The target is an S1 motif domain-containing protein from Mesangiospermae, possibly just one domain of it.

Target sequence: MQEEGEMATPGEVLGKATELKAGKGAYIGSYRDTDIQYVFSSLTGLRRTLSPSPDSPDQRPTVEVTGHKAHGAVPEPGSVVIARVTKVMAKTASADIMCVGPKSVQEKFTGIIRQQDVRATEIDKVDMHLSFRPGDIVRALVLSLGDARAYYLSTAKNELGVVSAESAAGATMVPISWTEMQCPLTGQIEQRKVAKVGS

Starting binder sequence: SIEEMLRERRKFVLGYIVSKQEFFNEEDREKSNKVVKKIRAAKNFKELLKYTVEFMEVLKNSAIMKKVRDQARRQ

Predicted complex (target, then binder):
Amino acid sequence: MQEEGEMATPGEVLGKATELKAGKGAYIGSYRDTDIQYVFSSLTGLRRTLSPSPDSPDQRPTVEVTGHKAHGAVPEPGSVVIARVTKVMAKTASADIMCVGPKSVQEKFTGIIRQQDVRATEIDKVDMHLSFRPGDIVRALVLSLGDARAYYLSTAKNELGVVSAESAAGATMVPISWTEMQCPLTGQIEQRKVAKVGS
Amino acid sequence: SIEEMLRERRKFVLGYIVSKQEFFNEEDREKSNKVVKKIRAAKNFKELLKYTVEFMEVLKNSAIMKKVRDQARRQ
Repeated sequence: MQEEGEMATPGEVLGKATELKAGKGAYIGSYRDTDIQYVFSSLTGLRRTLSPSPDSPDQRPTVEVTGHKAHGAVPEPGSVVIARVTKVMAKTASADIMCVGPKSVQEKFTGIIRQQDVRATEIDKVDMHLSFRPGDIVRALVLSLGDARAYYLSTAKNELGVVSAESAAGATMVPISWTEMQCPLTGQIEQRKVAKVGS
Repeated sequence: SIEEMLRERRKFVLGYIVSKQEFFNEEDREKSNKVVKKIRAAKNFKELLKYTVEFMEVLKNSAIMKKVRDQARRQ
């Protein structure tokens, strides 16, 4: 039973939960209506087994599945993603998820930023067209898996929002405030929900 | 005053940069840190703008943004 370094796919059984702890890229579930708990892969990637700490009361090894370059990351609730805005409408913006953390995706994952999820306060006063524009690169938090076709994304934290945007003149803009970016070529200011870490 | 305005803009720009460094690899973080030193030393708005643009180029050319562009090409 050689498991180290083998490729695993989503939903593949990695072992019994009585014998293994679920680490990154794995989860615990039941198989075919049994009470027996198993560890499943949540990713396509290379499995590896981590030894428990000698001081740990739980001596089961931990299994992880690490995404391979060819087998990109998959977004999940709580992930921080980098997405490219594709469409902006009155109440929502659509975006293609490009990266989950440091890893790029290999499949198309669509995200939706709802008006209520753009910022933490005064959500009814959010203007989507003054927050995002098509082509903007945004950093967002995945709230939920939504239905099978889309993920709900939030920029309601200060560190989330527009990371990179081009001006109408085609230049990469510089951030000048929480709500404004400036074209360095023309000096013109455009409104955006700008990503920034609080002081 | 002009000095206060410069100080506030510098503080904002530095906070922005720190939020982006979280996803930088070591090489890109080192490049950004060199620009951060210039930003801290900027004497006027012209210099601050120049160095902020320089950081935006570091971000554009970073490994993470290269991955974003590569993924967009595939889609």

Every structure and binding effect here is computed rather than measured.

## R9L

On a budget that covers only improvements, does the binder substitution R9L qualify? It doesn't; predicted binding goes down. R9, in helix 1, rests against the target's I176, and with leucine the binder has no reliably modelled placement. Arginine's reach or polar tip may matter here. The starting design remains the running best.

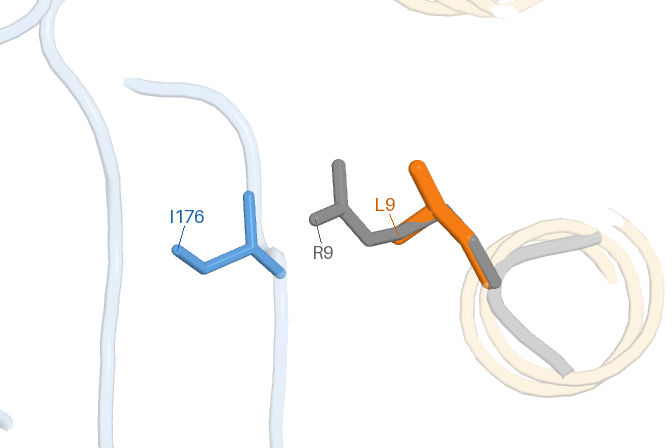
R9L, overlaid on the earlier pose near target I176, with the old side chain gray, the new one orange and the target blue. The close-ups each come from a single predicted structure, whose polar contacts are dashed; the text goes by what most predictions agree on, which may be fewer bonds.

## T52Y

If T52Y were the only difference from the running best, would binding stay the same? No, it is predicted to decrease. The binder's T52, in helix 3, sits against target V174. The tyrosine variant cannot be placed with confidence, perhaps because the ring needs more room than this spot offers.

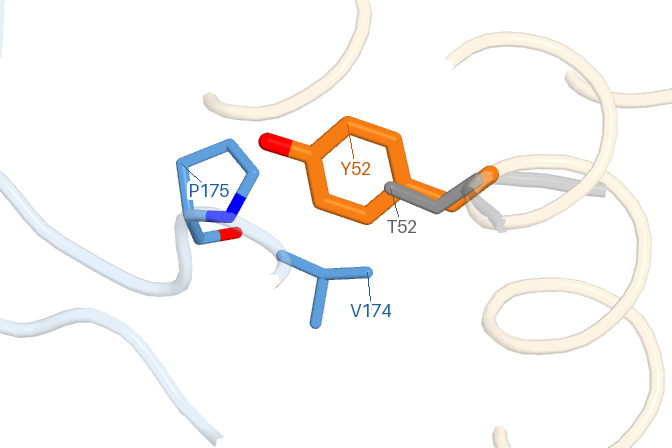
T52Y, overlaid on the earlier pose, with target V174 and P175.

## Q75L

Is Q75L affinity-enhancing, affinity-reducing or affinity-neutral? Roughly neutral, by prediction, so it is not kept. The binder's last residue only grazes target residues such as D96, M98 and K108. Leucine settles against K108, but a contact at the chain's end seems to count for little.

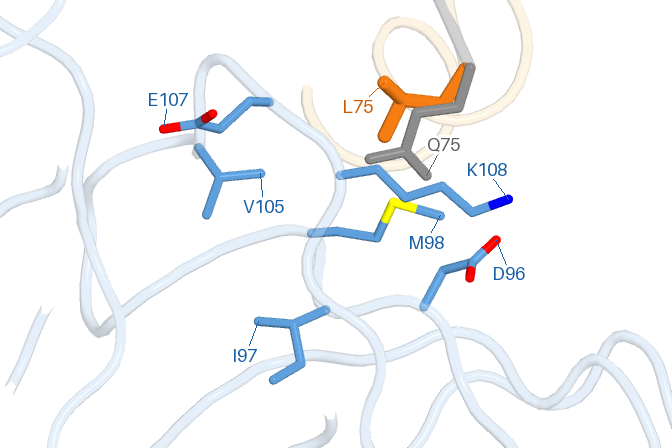
Q75L with target D96, I97, M98, V105, E107 and K108.

## K20I

Does K20I cost anything in binding? No, it brings a large predicted gain and becomes the running best. In helix 1, the binder's K20 leans on target V163 and hydrogen-bonds to the backbone of target A195. Isoleucine keeps only the V163 contact, while binder Y16 trades target V194 for V163. A branched hydrocarbon plausibly suits this nonpolar patch so much better than a charged lysine that the hydrogen bond is expendable.

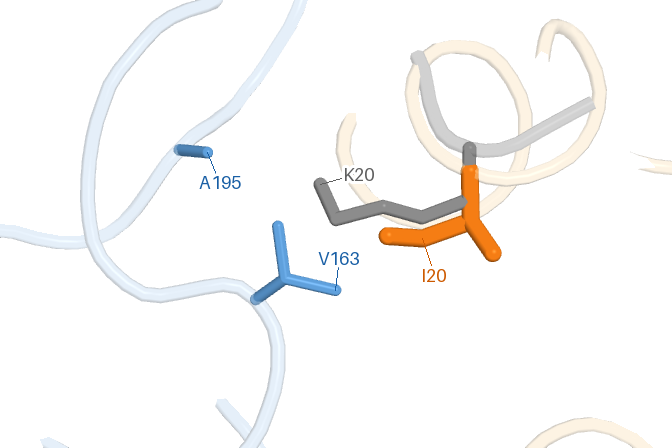
K20I with target V163 and A195.

## Q71I

Does Q71I earn a place by improving binding? It doesn't; computed binding is about flat. The binder's Q71, in helix 4, touches target M98 and V105 and hydrogen-bonds to the V105 backbone. Isoleucine keeps M98 and exchanges V105 for S104, apparently an even trade.

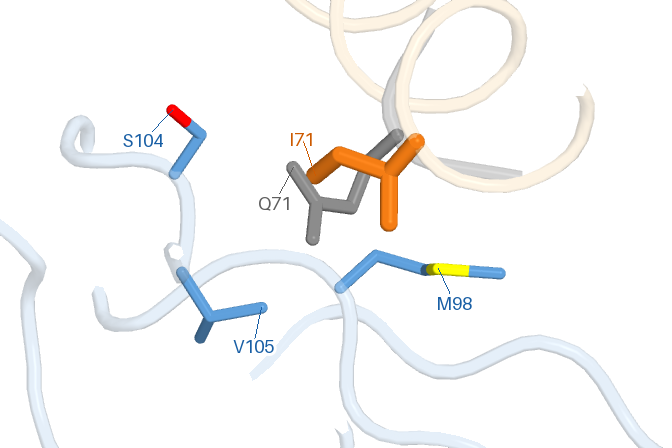
Q71I with target M98, S104 and V105.

## E22Y

Would E22Y alone leave binding unchanged? No, predicted binding falls, so glutamate stays. The binder's E22, in helix 1, forms a salt bridge with target R139, which tyrosine only brushes. The rigid ring seems to give up an interaction without finding a replacement.

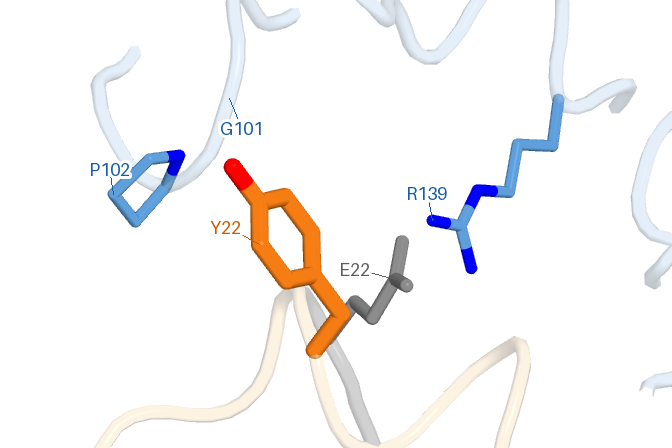
E22Y, with the old binder overlaid on the new pose, near target G101, P102 and R139.

## M65S

Which way does M65S move affinity, if at all? Sharply down, in the prediction. The binder's M65, in helix 4, lies against target I137, whereas serine makes no lasting contact with the target. It is probably too short and polar to cover this hydrophobic strand residue.

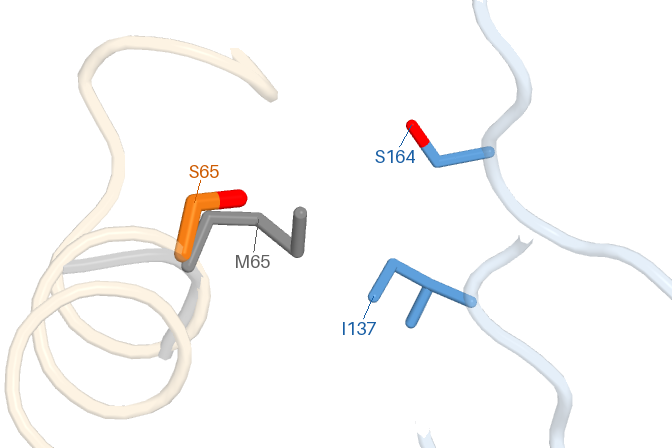
M65S with target I137 and S164.

## Y16R

Is there a price for Y16R? Yes, a large loss of predicted binding. From helix 1, the binder's Y16 fits against target V163 and P175 and hydrogen-bonds to the V163 backbone. With arginine, no dependable bound arrangement emerges. A flexible, charged chain is likely a poor stand-in for a ring that offers both nonpolar surface and a well-placed hydroxyl.

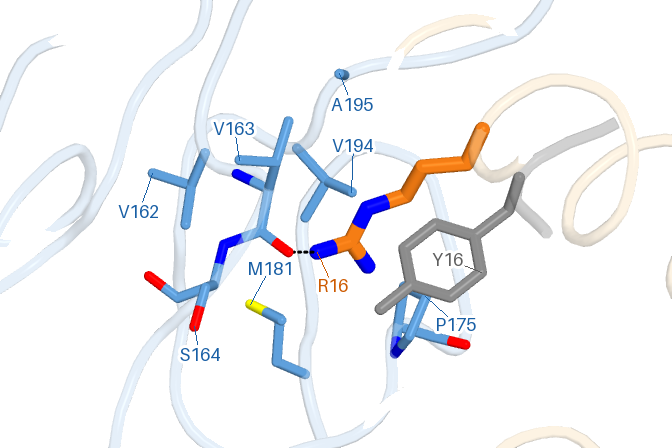
Y16R with target residues including V163, P175 and V194.

## M65G

If only gains are worth paying for, does M65G make the cut? It doesn't; predicted binding drops steeply. Glycine removes the binder side chain that meets target I137, and the modelled placement becomes uncertain. Serine and glycine together point to the value of that hydrophobic contact, though glycine may also loosen helix 4.

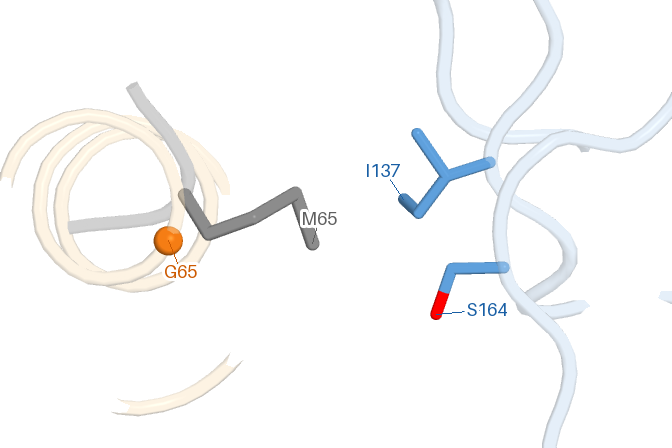
M65G with target I137 and S164.

## F23M

With F23M as the sole change, does binding stay put? No, it is predicted to increase, and F23M joins K20I in the running best. Both side chains reach from helix 1 to target I82 and R139, so their partners alone don't explain the gain. Flexible methionine may let the neighbours settle: binder I64 picks up target P102, binder V68 picks up target I82, and binder S19 hydrogen-bonds to the target's E159 backbone in place of R139.

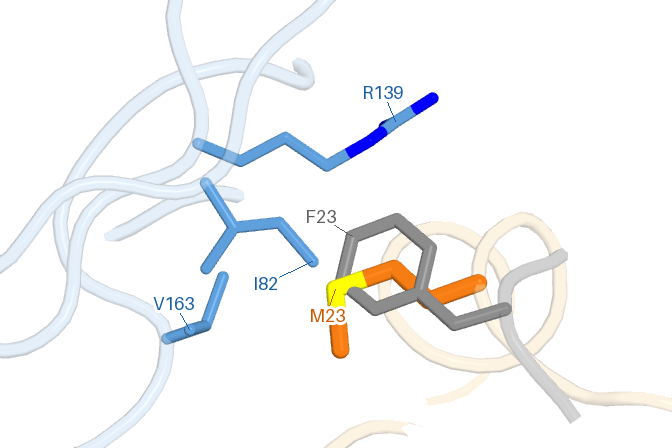
F23M with target I82, R139 and V163.

## M56Y

Does M56Y count as enhancing, reducing or neutral for affinity? Strongly reducing, as computed. The binder's M56, in helix 3, touches target T172. Tyrosine keeps that contact and adds target V174, while binder I64 loses target I82. These shifts don't readily explain so large a drop, though the bulky ring may nudge the binder out of position.

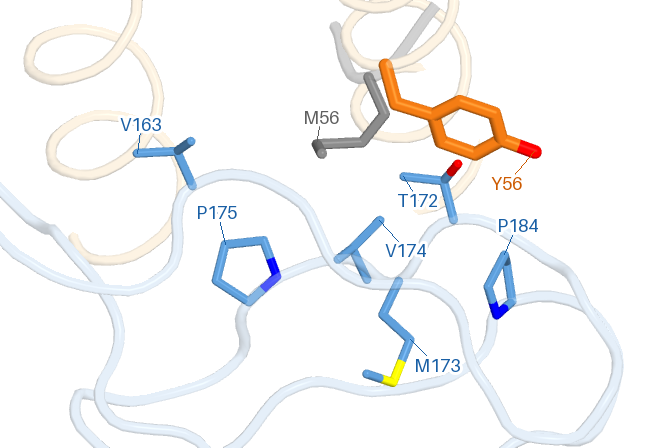
M56Y with target residues including T172, V174 and P184.

## I64K

Does I64K sacrifice any binding? Yes, predicted binding weakens. The binder's I64, in helix 4, nestles among target I82, C99 and P102. Lysine retains only C99 and adds a hydrogen bond to the target's G101 backbone, while binder V68 also loses I82. The new bond apparently cannot repay the lost nonpolar contact.

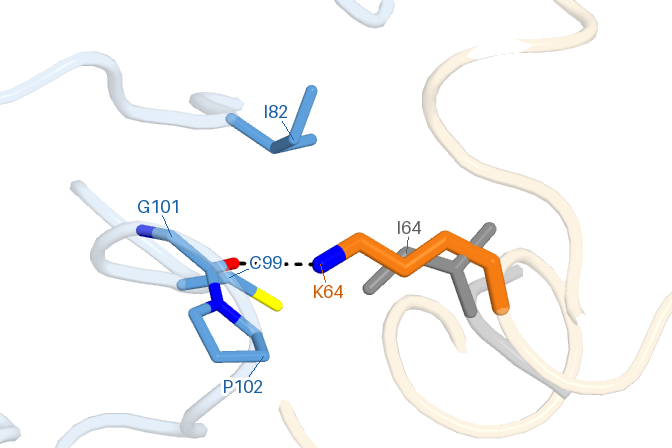
I64K with target I82, C99, G101 and P102.

## F12N

Does F12N belong in a budget reserved for better binders? It does; predicted binding goes up, and the running best is now F12N/K20I/F23M. In helix 1, the binder's F12 spreads over target P175, I176, S177, W178, V194 and K196. Asparagine touches only I176, S177 and K196, but hydrogen-bonds to K196 and the I176 backbone, where binder R9 loses its own bond. Binder S19 also moves its hydrogen bond to the backbone of target V197. Well-matched polar groups seem to outweigh the ring's broader coverage here.

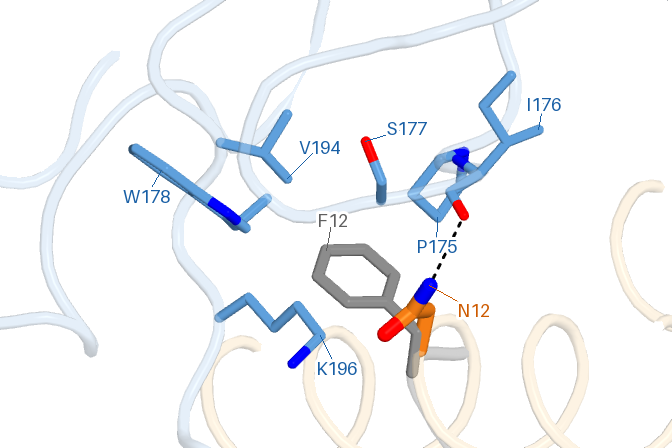
F12N with target P175, I176, S177, W178, V194 and K196.

## E22M

If the running best differed only by E22M, would binding hold steady? Yes, it is predicted to stay about the same, and E22 is retained. Methionine gives up the salt bridge to target R139 but lies against target E159. Read alongside E22Y, this suggests the bridge is replaceable when the new side chain finds a contact of its own.

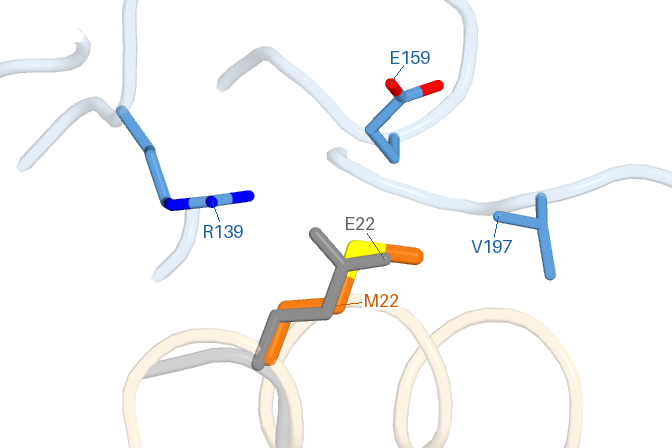
E22M with target R139, E159 and V197.

## V68S

How should V68S be categorised for affinity? As strongly reducing, by prediction. From helix 4, the binder's V68 meets target I82, M98 and I137. Serine holds on to M98 alone, and binder I64 and Q71 lose target P102 and V105, respectively. A small polar group probably leaves this hydrophobic cluster poorly filled.

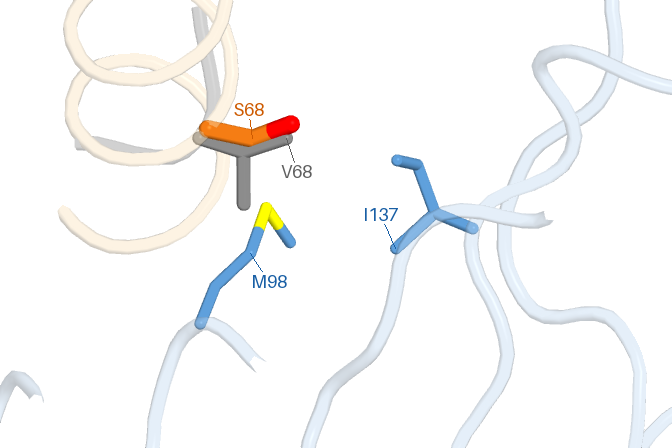
V68S, with the old binder overlaid on the new pose, near target M98 and I137.

## K60N

Does K60N carry a binding cost? No, predicted binding roughly holds, and the running best is unchanged. The binder's K60, in helix 3, has no consistent partner on the target. Asparagine hydrogen-bonds to target T172, but that may merely replace bonds to water.

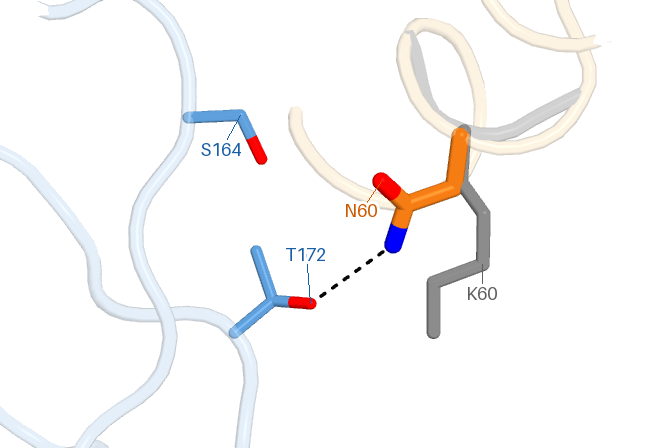
K60N with target S164 and T172.

## L59M

Does L59M qualify as an improvement worth funding? It doesn't; modelled binding is essentially level, so leucine stays. The binder's L59, in helix 3, skims target V163. Methionine rests on target S164, and binder K60 now meets target T172, but these contacts appear to add little.

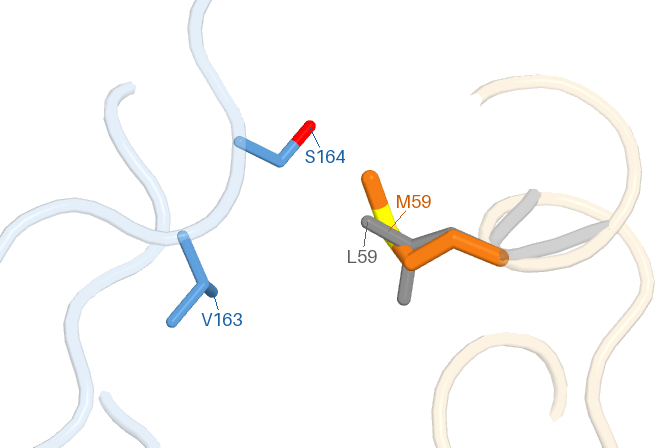
L59M with target V163 and S164.

## What this target wants

The best design overall is F12N/K20I/F23M. It is predicted to bind far better than the start, with a confidently modelled interface.

Final binder sequence: SIEEMLRERRKNVLGYIVSIQEMFNEEDREKSNKVVKKIRAAKNFKELLKYTVEFMEVLKNSAIMKKVRDQARRQ

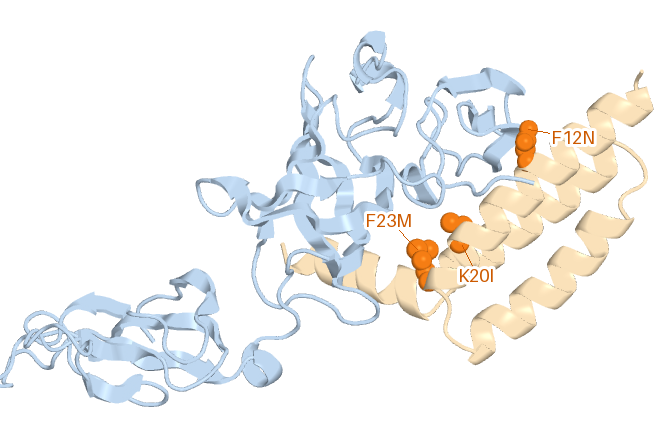
The whole final complex, with the target pale blue, the binder pale orange and the F12N/K20I/F23M side chains as orange spheres.

The predictions favor an interface carried mainly by binder helices 1 and 4. Helix 1 does best with tyrosine at 16 and isoleucine at 20 around target V163, flexible methionine at 23 by target I82 and R139, and a hydrogen-bonding asparagine at 12 facing target I176 and K196. Arginine is preferred to leucine at 9, and position 22 accepts glutamate or methionine. In helix 4, the predictions favor hydrophobic I64, M65 and V68 over the target patch formed by I82, M98 and I137.

They argue against lysine at binder positions 20 and 64, arginine at 16, and shrinking 65 or 68 to a small residue such as serine. Tyrosine is disfavored at 22, and also at 52 and 56, where helix 3 does better with slimmer side chains. The substitutions tried at 59, 60, 71 and 75 all make new contacts with little change in predicted binding, so an extra contact alone is weak grounds for keeping a variant.